# Nanobody variants against a YCII-related protein

The target is a YCII-related domain-containing protein from Agaricomycetes.

Target sequence: MSSQPSSAPARQKFIVYAPDMSDEGAFQRRLSVRQSHLDNATIQAGNGVVKLGGAMLTPESIVPGAEKKMVGSVFVCEAESLEAVRNLMENDVYYTNGVWDKEKLVILPLVLAIANLPAPA

Starting nanobody, numbered sequentially rather than by an antibody scheme: QLQLVESGGGLVQPGGSLRLSCEASGSTRRLDIMAWYRQAPGKQRELVAWISSGGSVDYADSVKGRFTISRDNAKNTVYLQMNSLRPEDTAIYYCAANYFRRSFDRDHWGKGTPVTVSS

Predicted complex (target, then binder):
């Protein structure tokens, strides 16, 4: 590792926990804007900001044969500040279109100890 | 791989009906969500209706009470019964489907079937 001067902002990792709204219309809103959300996530993955992303499911969803039900989104981001990640999340179409529950959004700094997830198949 | 083929579109007079079909082939896995979208000239693609493998459904407000989505899981086929058609329903209708195999999985799309509602 070179000992480069710190003239650029240090980047840190953050966990984002973004539960969906619980009303019956939330899934309809998610599907309505899903493509736009995924397009932005792809851009942010390509530029190194989103390091991990996915949909959260109900516990019942992992039972064989069960209907899978989405209940939120999760990310690991790398950015210069908490506010940069918050701005990214608050400009996401899932936030602006009421897919995510704004009151339950959690963004916290993350110290990464173990990373063994393979790429999605 | 997975292919979606729409059929049933055409020209119909206002107040008429059409039934769209979309058959999924090329995978043995059960599809989780099947949906219909539409895109009118010069407009963005919009969600019309969706149906889960368990039978949950919902609709865009503009089509509630007029359109009915259904599916045959054994045939991996989704249907859209469109009644009381209006000129503003004119669009190319696209079938979409997904698995919940990957967190970033894009929906799979058909090539579309045109619907024109005109007197």
């Amino acid at each position: 590792m070179s000992s480069q001067p710190s003239s650029a902002p240090a980047r840190q990792k953050f966990i984002v926990y973004a539960p969906d709204m619980s009303d019956e219309g939330a899934f309809q809103r998610r599907l309505s804007v899903r493509q736009s959300h995924l397009d932005n996530a792809t851009i942010q993955a390509g530029n190194g900001v989103v390091k991990l992303g996915g949909a959260m499911l109900t516990p019942e969803s992992i039972v064989p044969g069960a209907e899978k039900k989405m209940v939120g989104s999760v990310f690991v981001c790398e950015a210069e500040s908490l506010e940069a990640v918050r701005n990214l999340m608050e400009n996401d179409v899932y936030y602006t279109n009421g897919v995510w529950d704004k009151e339950k959004l959690v963004i916290l700094p993350l110290v990464l100890a173990i990373a063994n997830l393979p790429a999605p198949a | 791989q997975l292919q979606l083929v729409e059929s049933g579109g055409g020209l119909v007079q206002p107040g008429g009906s059409l039934r769209l079909s979309c058959e999924a082939s090329g995978s043995t896995r059960r599809l989780d969500i099947m949906a219909w979208y539409r895109q009118a000239p010069g407009k963005q693609r919009e969600l019309v209706a969706w149906i889960s493998s368990g039978g949950s459904v919902d609709y865009a407000d503009s089509v509630k009470g007029r359109f009915t989505i259904s599916r045959d899981n054994a045939k991996n086929t989704v249907y859209l019964q469109m009644n009381s058609l209006r000129p503003e329903d004119t669009a190319i209708y696209y079938c979409a489907a997904n698995y919940f195999r990957r967190s970033f999985d894009r929906d799979h799309w058909g090539k579309g079937t045109p619907v024109t509602v005109s007197s």

All structures and binding effects described here are computed, not measured.

## S52T

What happens to binding when the nanobody carries S52T?

Result: Binding is predicted to deteriorate. Threonine keeps the hydroxyl of Ser52 in CDR2 and adds a methyl branch. Neither design can be placed reliably on the target, so contacts cannot explain the loss. The starting sequence remains the working design.

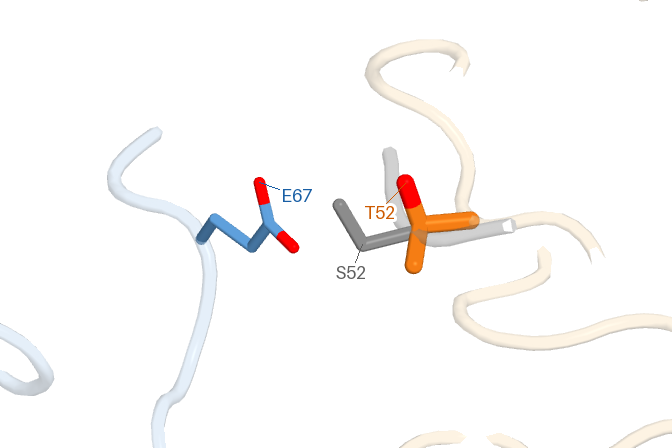
S52T near target Glu67, with the old side chain in gray, the new one in orange and the target in blue. In every panel, a dashed line is a polar contact in that particular model; only those that persist from model to model count as bonds in the text.

## R106A

How would you characterise the impact of R106A on the bound state?

Result: The modelled bound state is destabilised. This replacement removes a long, positively charged side chain from CDR3. The binding geometry is uncertain before and after, and Arg106 stays.

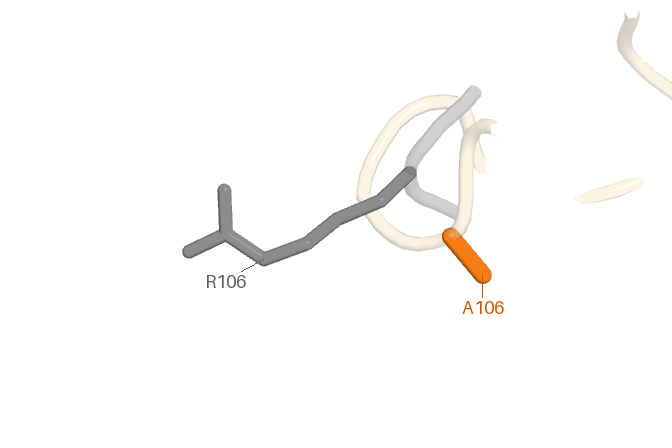
R106A, with the old binder laid onto the new pose and no target residue close enough to draw.

## R106L

Would R106L help or hurt the interaction?

Result: It is expected to hurt. Leucine offers more hydrophobic bulk than alanine, yet it too falls short of arginine. Charge or reach may matter here, although there is no dependable pose to confirm either. Arg106 is kept.

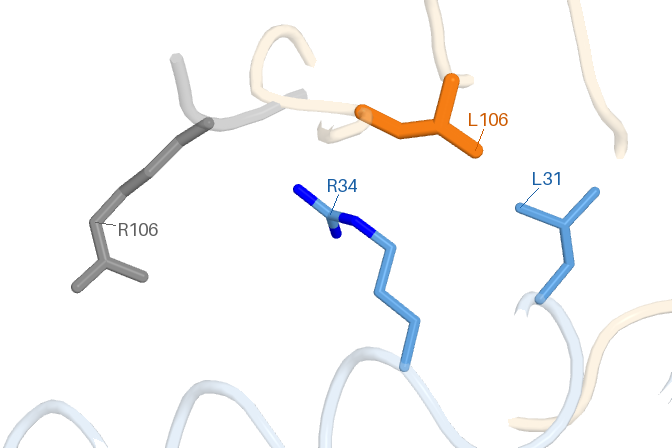
R106L near target Leu31 and Arg34, with the old binder laid onto the new pose.

## D105S

Is binding worse or better with D105S?

Result: Neither; predicted binding is about the same. The negative charge of Asp105 in CDR3 seems dispensable in this design, though how the nanobody docks is still unresolved. The replacement is not carried forward.

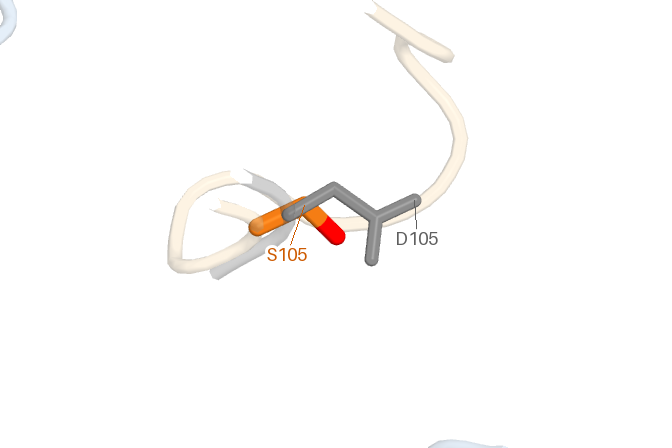
D105S, with no target residue near enough to show.

## V57S

Does V57S favour or disfavour binding?

Result: It favours binding in the prediction. A hydrophobic CDR2 side chain becomes small and polar. Ser57 makes no persistent contact with the target and the earlier pose is unreliable, so the contacts leave the gain unexplained. V57S enters the working design.

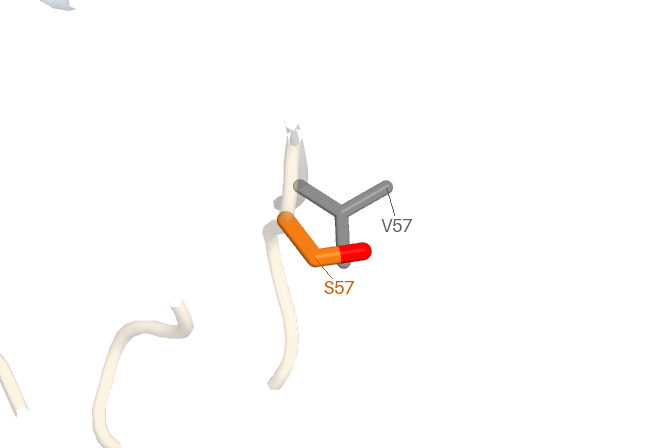
V57S, with no target residue within drawing range.

## N98I

Does the N98I variant bind less well than the working design?

Result: No, it is predicted to bind far better. Asn98 in CDR3 only grazes the target's helical residue Arg34, whereas Ile98 packs against it. Arginine has a hydrocarbon stem beneath its charged tip, which plausibly suits a branched, nonpolar neighbour. The gain comes even though binder Arg102 stops packing against target Pro120. N98I is carried forward.

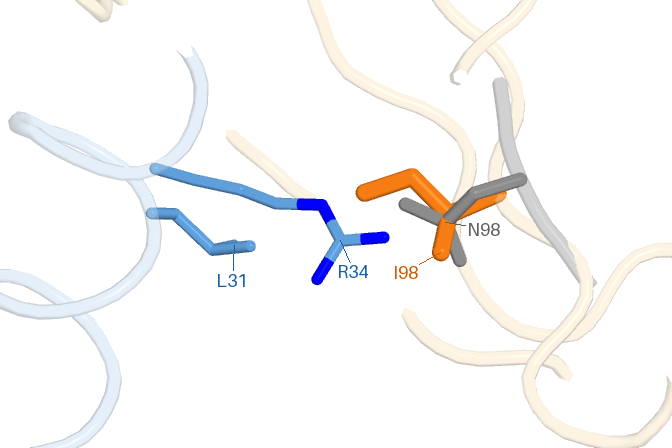
N98I beside target Leu31 and Arg34.

## Y59K

What happens to binding when the nanobody carries Y59K?

Result: Predicted binding stays about level. Tyr59 in CDR2 just brushes target Gln28. Lys59 hydrogen-bonds to that glutamine through its own backbone, and binder Asp58 gains packing against it. A backbone bond needs no particular side chain, and these contacts bring no clear net benefit. Tyr59 stays.

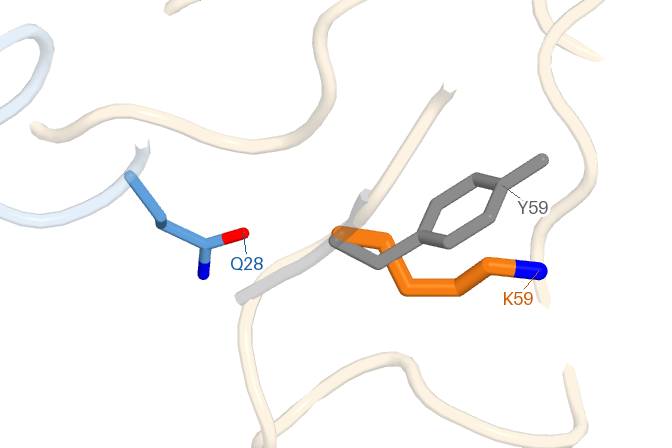
Y59K beside target Gln28.

## Y99D

How does Y99D affect the bound state?

Result: The computed bound state is stabilised. Neither tyrosine nor aspartate at this CDR3 position keeps contact with the target. Elsewhere, binder Asp58 comes to rest against target Gln28, while binder Gly54 loses a backbone hydrogen bond to target Glu67. The benefit may be indirect, perhaps through a change in how the loops sit. Y99D joins the working design.

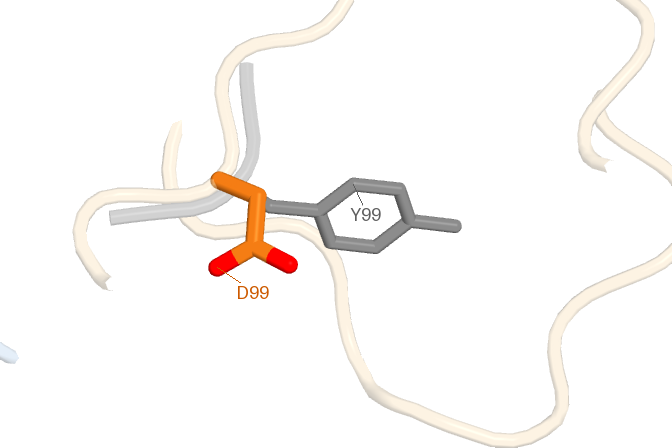
Y99D, with no target residue close enough to appear.

## S52Y+D58N+F100W

Would S52Y+D58N+F100W help or hurt the interaction?

Result: The combination is predicted to hurt. In CDR2, Tyr52 trades serine's hydrogen bond to target Glu67 for packing against Glu67 and Lys69, and Asn58 loses aspartate's contact with target Gln28. In CDR3, the larger Trp100 keeps target Lys68 and Met70 and reaches Phe27 and Arg34, but leaves Leu57.

Binder Ser56 gains hydrogen bonds to target Glu67. However, binder Tyr59 loses its bond to target Gln28, binder Asp32 leaves target Lys68, and binder Arg30 brings a like charge near that lysine. The bulkier rings may displace a useful polar arrangement, but no single replacement can be blamed. None is kept.

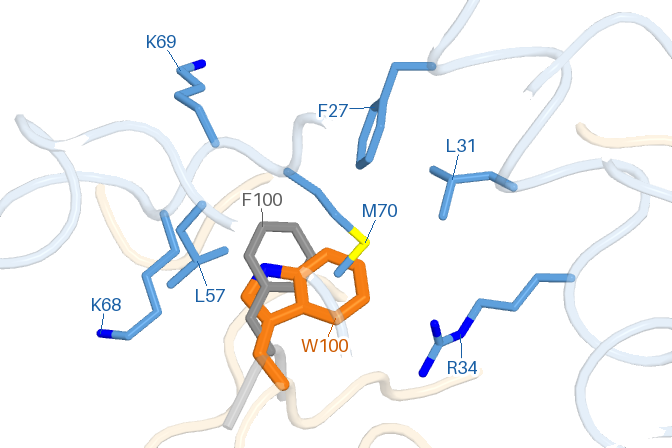
F100W among target Phe27, Leu31, Arg34, Leu57, Lys68, Lys69 and Met70.

## I33L+D58S+R106D

Is binding worse or better with I33L+D58S+R106D?

Result: Far worse, by prediction. Leu33 in CDR1 keeps isoleucine's contact with target Phe27 and adds Leu31, while Ser58 replaces packing against target Gln28 with a hydrogen bond. Reversing the charge at binder position 106 removes a salt bridge to target Asp39. Binder Tyr59, Phe100 and Trp109 also lose their contacts with target Gln28, Leu57 and Gln35, respectively.

The charge reversal is a plausible contributor, since an acid is a poor partner for another acid, but its effect is not isolated. The working design is unchanged.

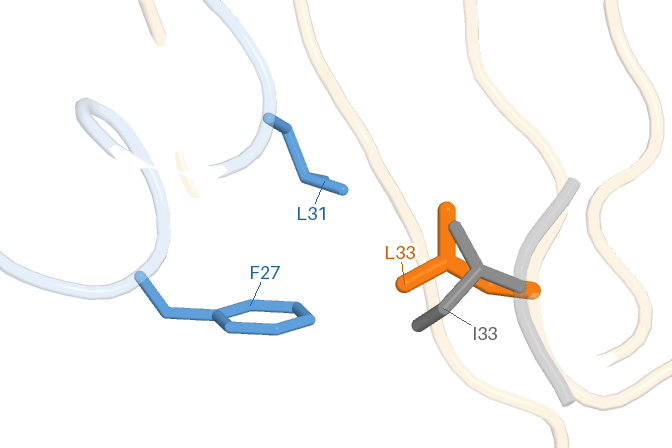
I33L beside target Phe27 and Leu31.

## R30S

Does R30S favour or disfavour binding?

Result: It is expected to do neither. Arg30 in CDR1 hydrogen-bonds to the backbone of target Gly65, whereas the shorter Ser30 only skims target Lys68. The lost bond appears to be worth little, perhaps because water can replace it. Arg30 remains.

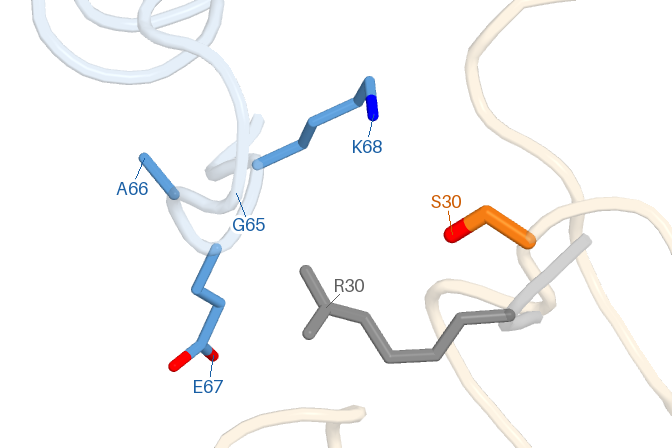
R30S near the target stretch from Gly65 to Lys68.

## Y59F+F100Y+F104P

Does the Y59F+F100Y+F104P variant bind less well than the working design?

Result: No, it is modelled to bind about as well. Binder Phe59 retains the backbone hydrogen bond to target Gln28, which needs no hydroxyl. Binder Tyr100, like phenylalanine, lies against target Leu57, Lys68 and Met70. Further along CDR3, Pro104 meets target Pro120, whereas Phe104 rests on target Gly53 and Gly54. The two conservative ring replacements preserve their contacts, which fits the level outcome. The set is not adopted.

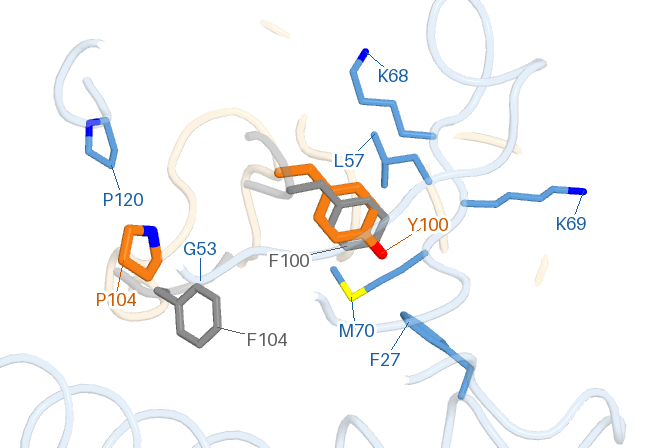
F100Y+F104P with target residues including Gly53, Leu57, Lys68, Met70 and Pro120.

## R102E

What happens to binding when the nanobody carries R102E?

Result: Computed binding stays roughly level. Arg102 in CDR3 has only a glancing contact with target Ala121, and Glu102 has no lasting one. Binder Phe104 gains packing against target Leu38. Tolerance of a charge reversal suggests that position 102 is peripheral. The working design keeps arginine.

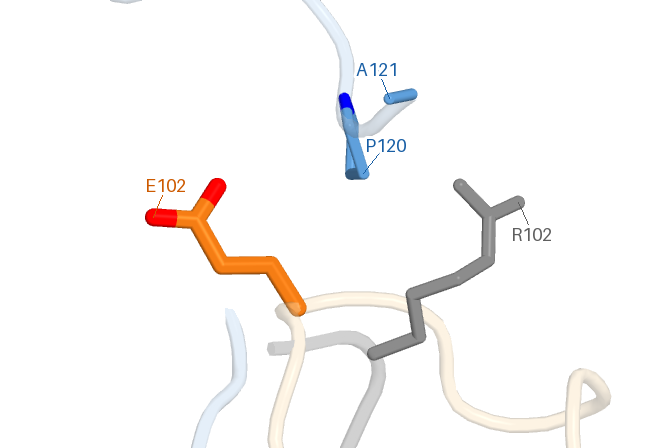
R102E near target Pro120 and Ala121.

## F104W+R106S+D107P

How would you characterise the impact of F104W+R106S+D107P on the bound state?

Result: Its predicted stability is essentially unaltered. In CDR3, Trp104 keeps the packing against target Gly53 and Gly54, extends it to Ala41, Val50 and Phe75, and hydrogen-bonds to the Gly53 backbone. Meanwhile, binder positions 106 and 107 lose their salt bridges to target Asp39 and Arg34, respectively, and Pro107 settles against target Gln35. Broader packing may offset the lost charge pairs, though the effects cannot be separated. None of the replacements is retained.

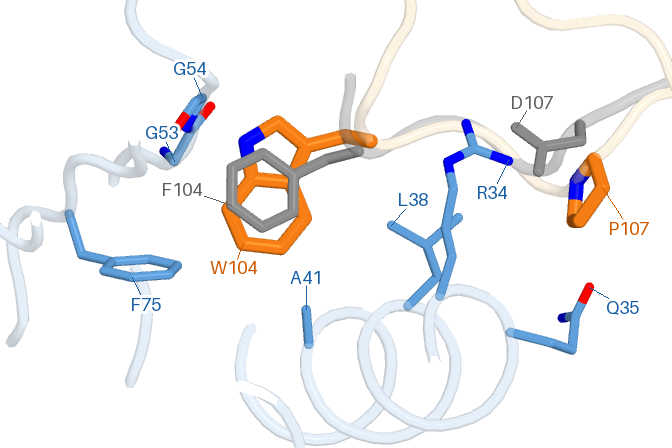
F104W+D107P with target Arg34, Gln35, Leu38, Ala41, Gly53, Gly54 and Phe75.

## W50L

Would W50L help or hurt the interaction?

Result: It is predicted to hurt greatly. Trp50 in CDR2 spans the target's helical residues Phe27 and Leu31, but leucine reaches only Leu31. Binder Asp32 and Phe100 also lose packing against target Lys68 and Leu57, respectively, although binder Ile98 gains contact with target Leu31. The broad indole ring probably both covers this hydrophobic patch and helps seat the nanobody. Trp50 stays.

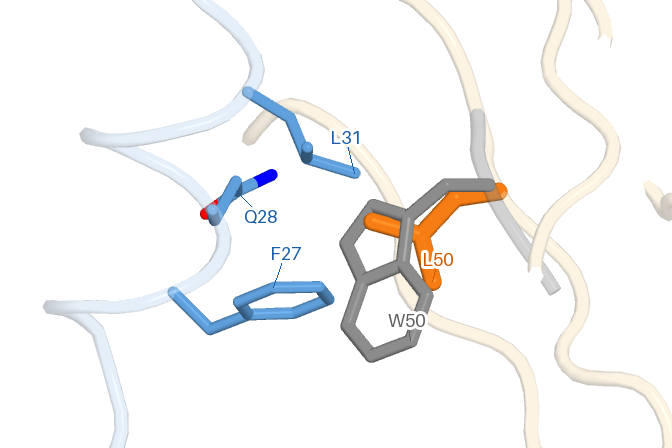
W50L beside target Phe27, Gln28 and Leu31.

## G54Y

Is binding worse or better with G54Y?

Result: Predicted binding is worse. Binder Gly54 in CDR2 hardly reaches target Glu67. Tyrosine packs along target Gly65, Ala66 and Glu67 and hydrogen-bonds to the backbone of the first two. These added contacts do not explain the decline; the binder loop may need a backbone shape that glycine adopts more easily. Glycine is kept.

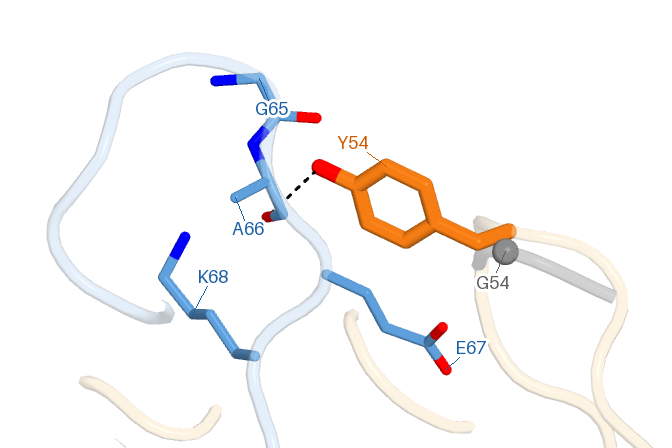
G54Y beside target Gly65, Ala66, Glu67 and Lys68.

## D32A

Does D32A favour or disfavour binding?

Result: It disfavours modelled binding. Asp32 in CDR1 lies against target Lys68, and alanine loses that contact. Binder Gly54 gains a backbone hydrogen bond to target Glu67, apparently without compensating. Aspartate's reach and negative charge may both suit the nearby lysine, so it stays.

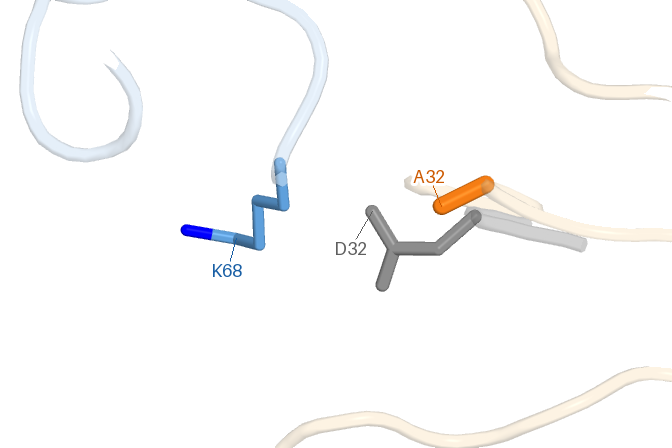
D32A near target Lys68.

## F100Y+F104L+D105A

Does the F100Y+F104L+D105A variant bind less well than the working design?

Result: No, it is expected to bind better. All three replacements lie in CDR3. Tyr100 preserves the packing against target Leu57, Lys68 and Met70. Leu104 gives up phenylalanine's contact with target Gly53 and Gly54, and its backbone hydrogen-bonds to target Arg34. Ala105 lightly touches target Leu38 and Thr42, whereas aspartate brushes Arg34 and Leu38.

The loop may now fit the target helix better, but no replacement can be credited alone. All three enter the working design.

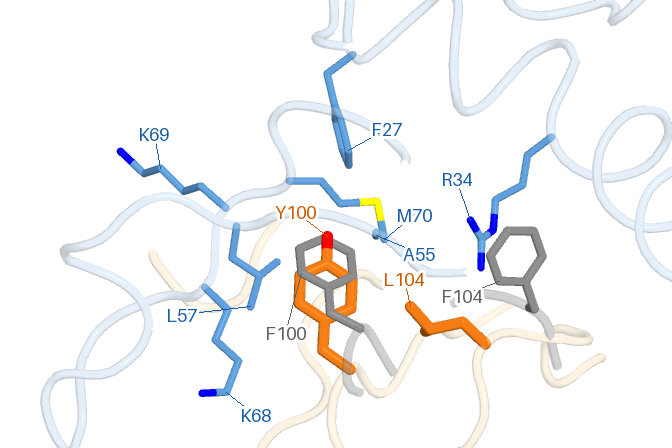
F100Y+F104L with target residues including Phe27, Arg34, Leu57, Lys68 and Met70.

## W50L after F100Y+F104L+D105A

What happens to binding when this working design carries W50L?

Result: Binding is predicted to deteriorate. Here binder Leu50 packs against both target Phe27 and Leu31, as tryptophan does, but loses the hydrogen bond to target Gln28. Leucine has a smaller surface and no side-chain hydrogen-bond donor, which together could account for its poorer showing in both backgrounds. Trp50 is retained.

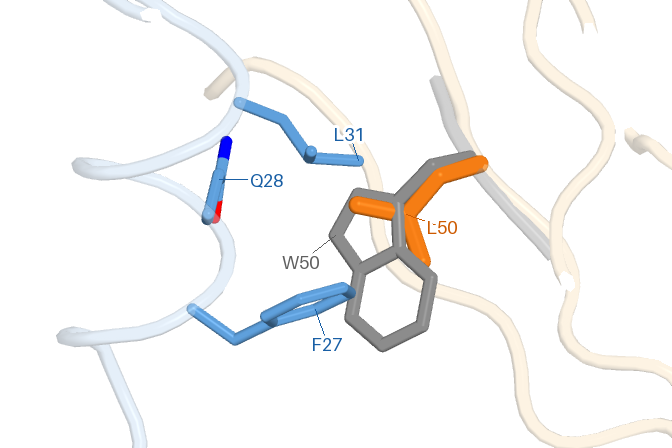
W50L in the updated design, beside target Phe27, Gln28 and Leu31.

## V57S+N98I+Y99D+F100Y+F104L+D105A

The highest-ranked design carries these six replacements. It is predicted to bind far better than the start, and its interface is modelled with confidence.

Final sequence: QLQLVESGGGLVQPGGSLRLSCEASGSTRRLDIMAWYRQAPGKQRELVAWISSGGSSDYADSVKGRFTISRDNAKNTVYLQMNSLRPEDTAIYYCAAIDYRRSLARDHWGKGTPVTVSS

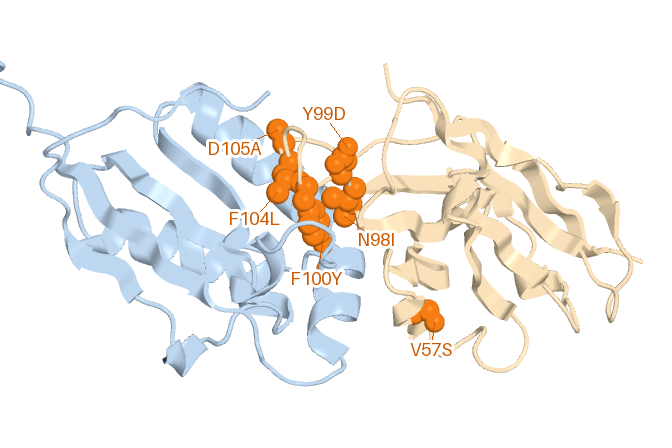
The whole final complex, with the target in pale blue, the binder in pale orange and the side chains that differ from the start as orange spheres.

## What this target wants from a binder

The predictions favour nonpolar cover for the target's helical surface around Phe27, Leu31 and Arg34. The clearest evidence supports a broad aromatic tryptophan at binder position 50 and a branched, hydrophobic isoleucine at 98. Binder Ile33 and the framework residues Leu47 and Trp109 add packing, and framework Tyr37 hydrogen-bonds to the backbone of target Leu31, although none of these is varied alone. At binder position 100, either phenylalanine or tyrosine covers target Leu57, Lys68 and Met70.

Around this core, the predictions favour complementary polar groups: binder Ser52 with target Glu67, binder Asp32 near target Lys68, and binder Asp58 and the Tyr59 backbone against target Gln28. Binder Asp107 pairs with target Arg34, and arginine is the safer choice at binder position 106, though a variant with Trp104 gives up both without a net loss. Serine at 57 and aspartate at 99 are favoured despite lacking steady contacts, and Tyr100, Leu104 and Ala105 are favoured as a set. Binder positions 30, 59 and 102 appear tolerant.

The predictions argue against shrinking Trp50 or Asp32, enlarging Ser52 or binder Gly54, or replacing Arg106 alone with a nonpolar residue. Extra contacts do not by themselves improve predicted binding, so each replacement is best judged by its effect on the whole interface.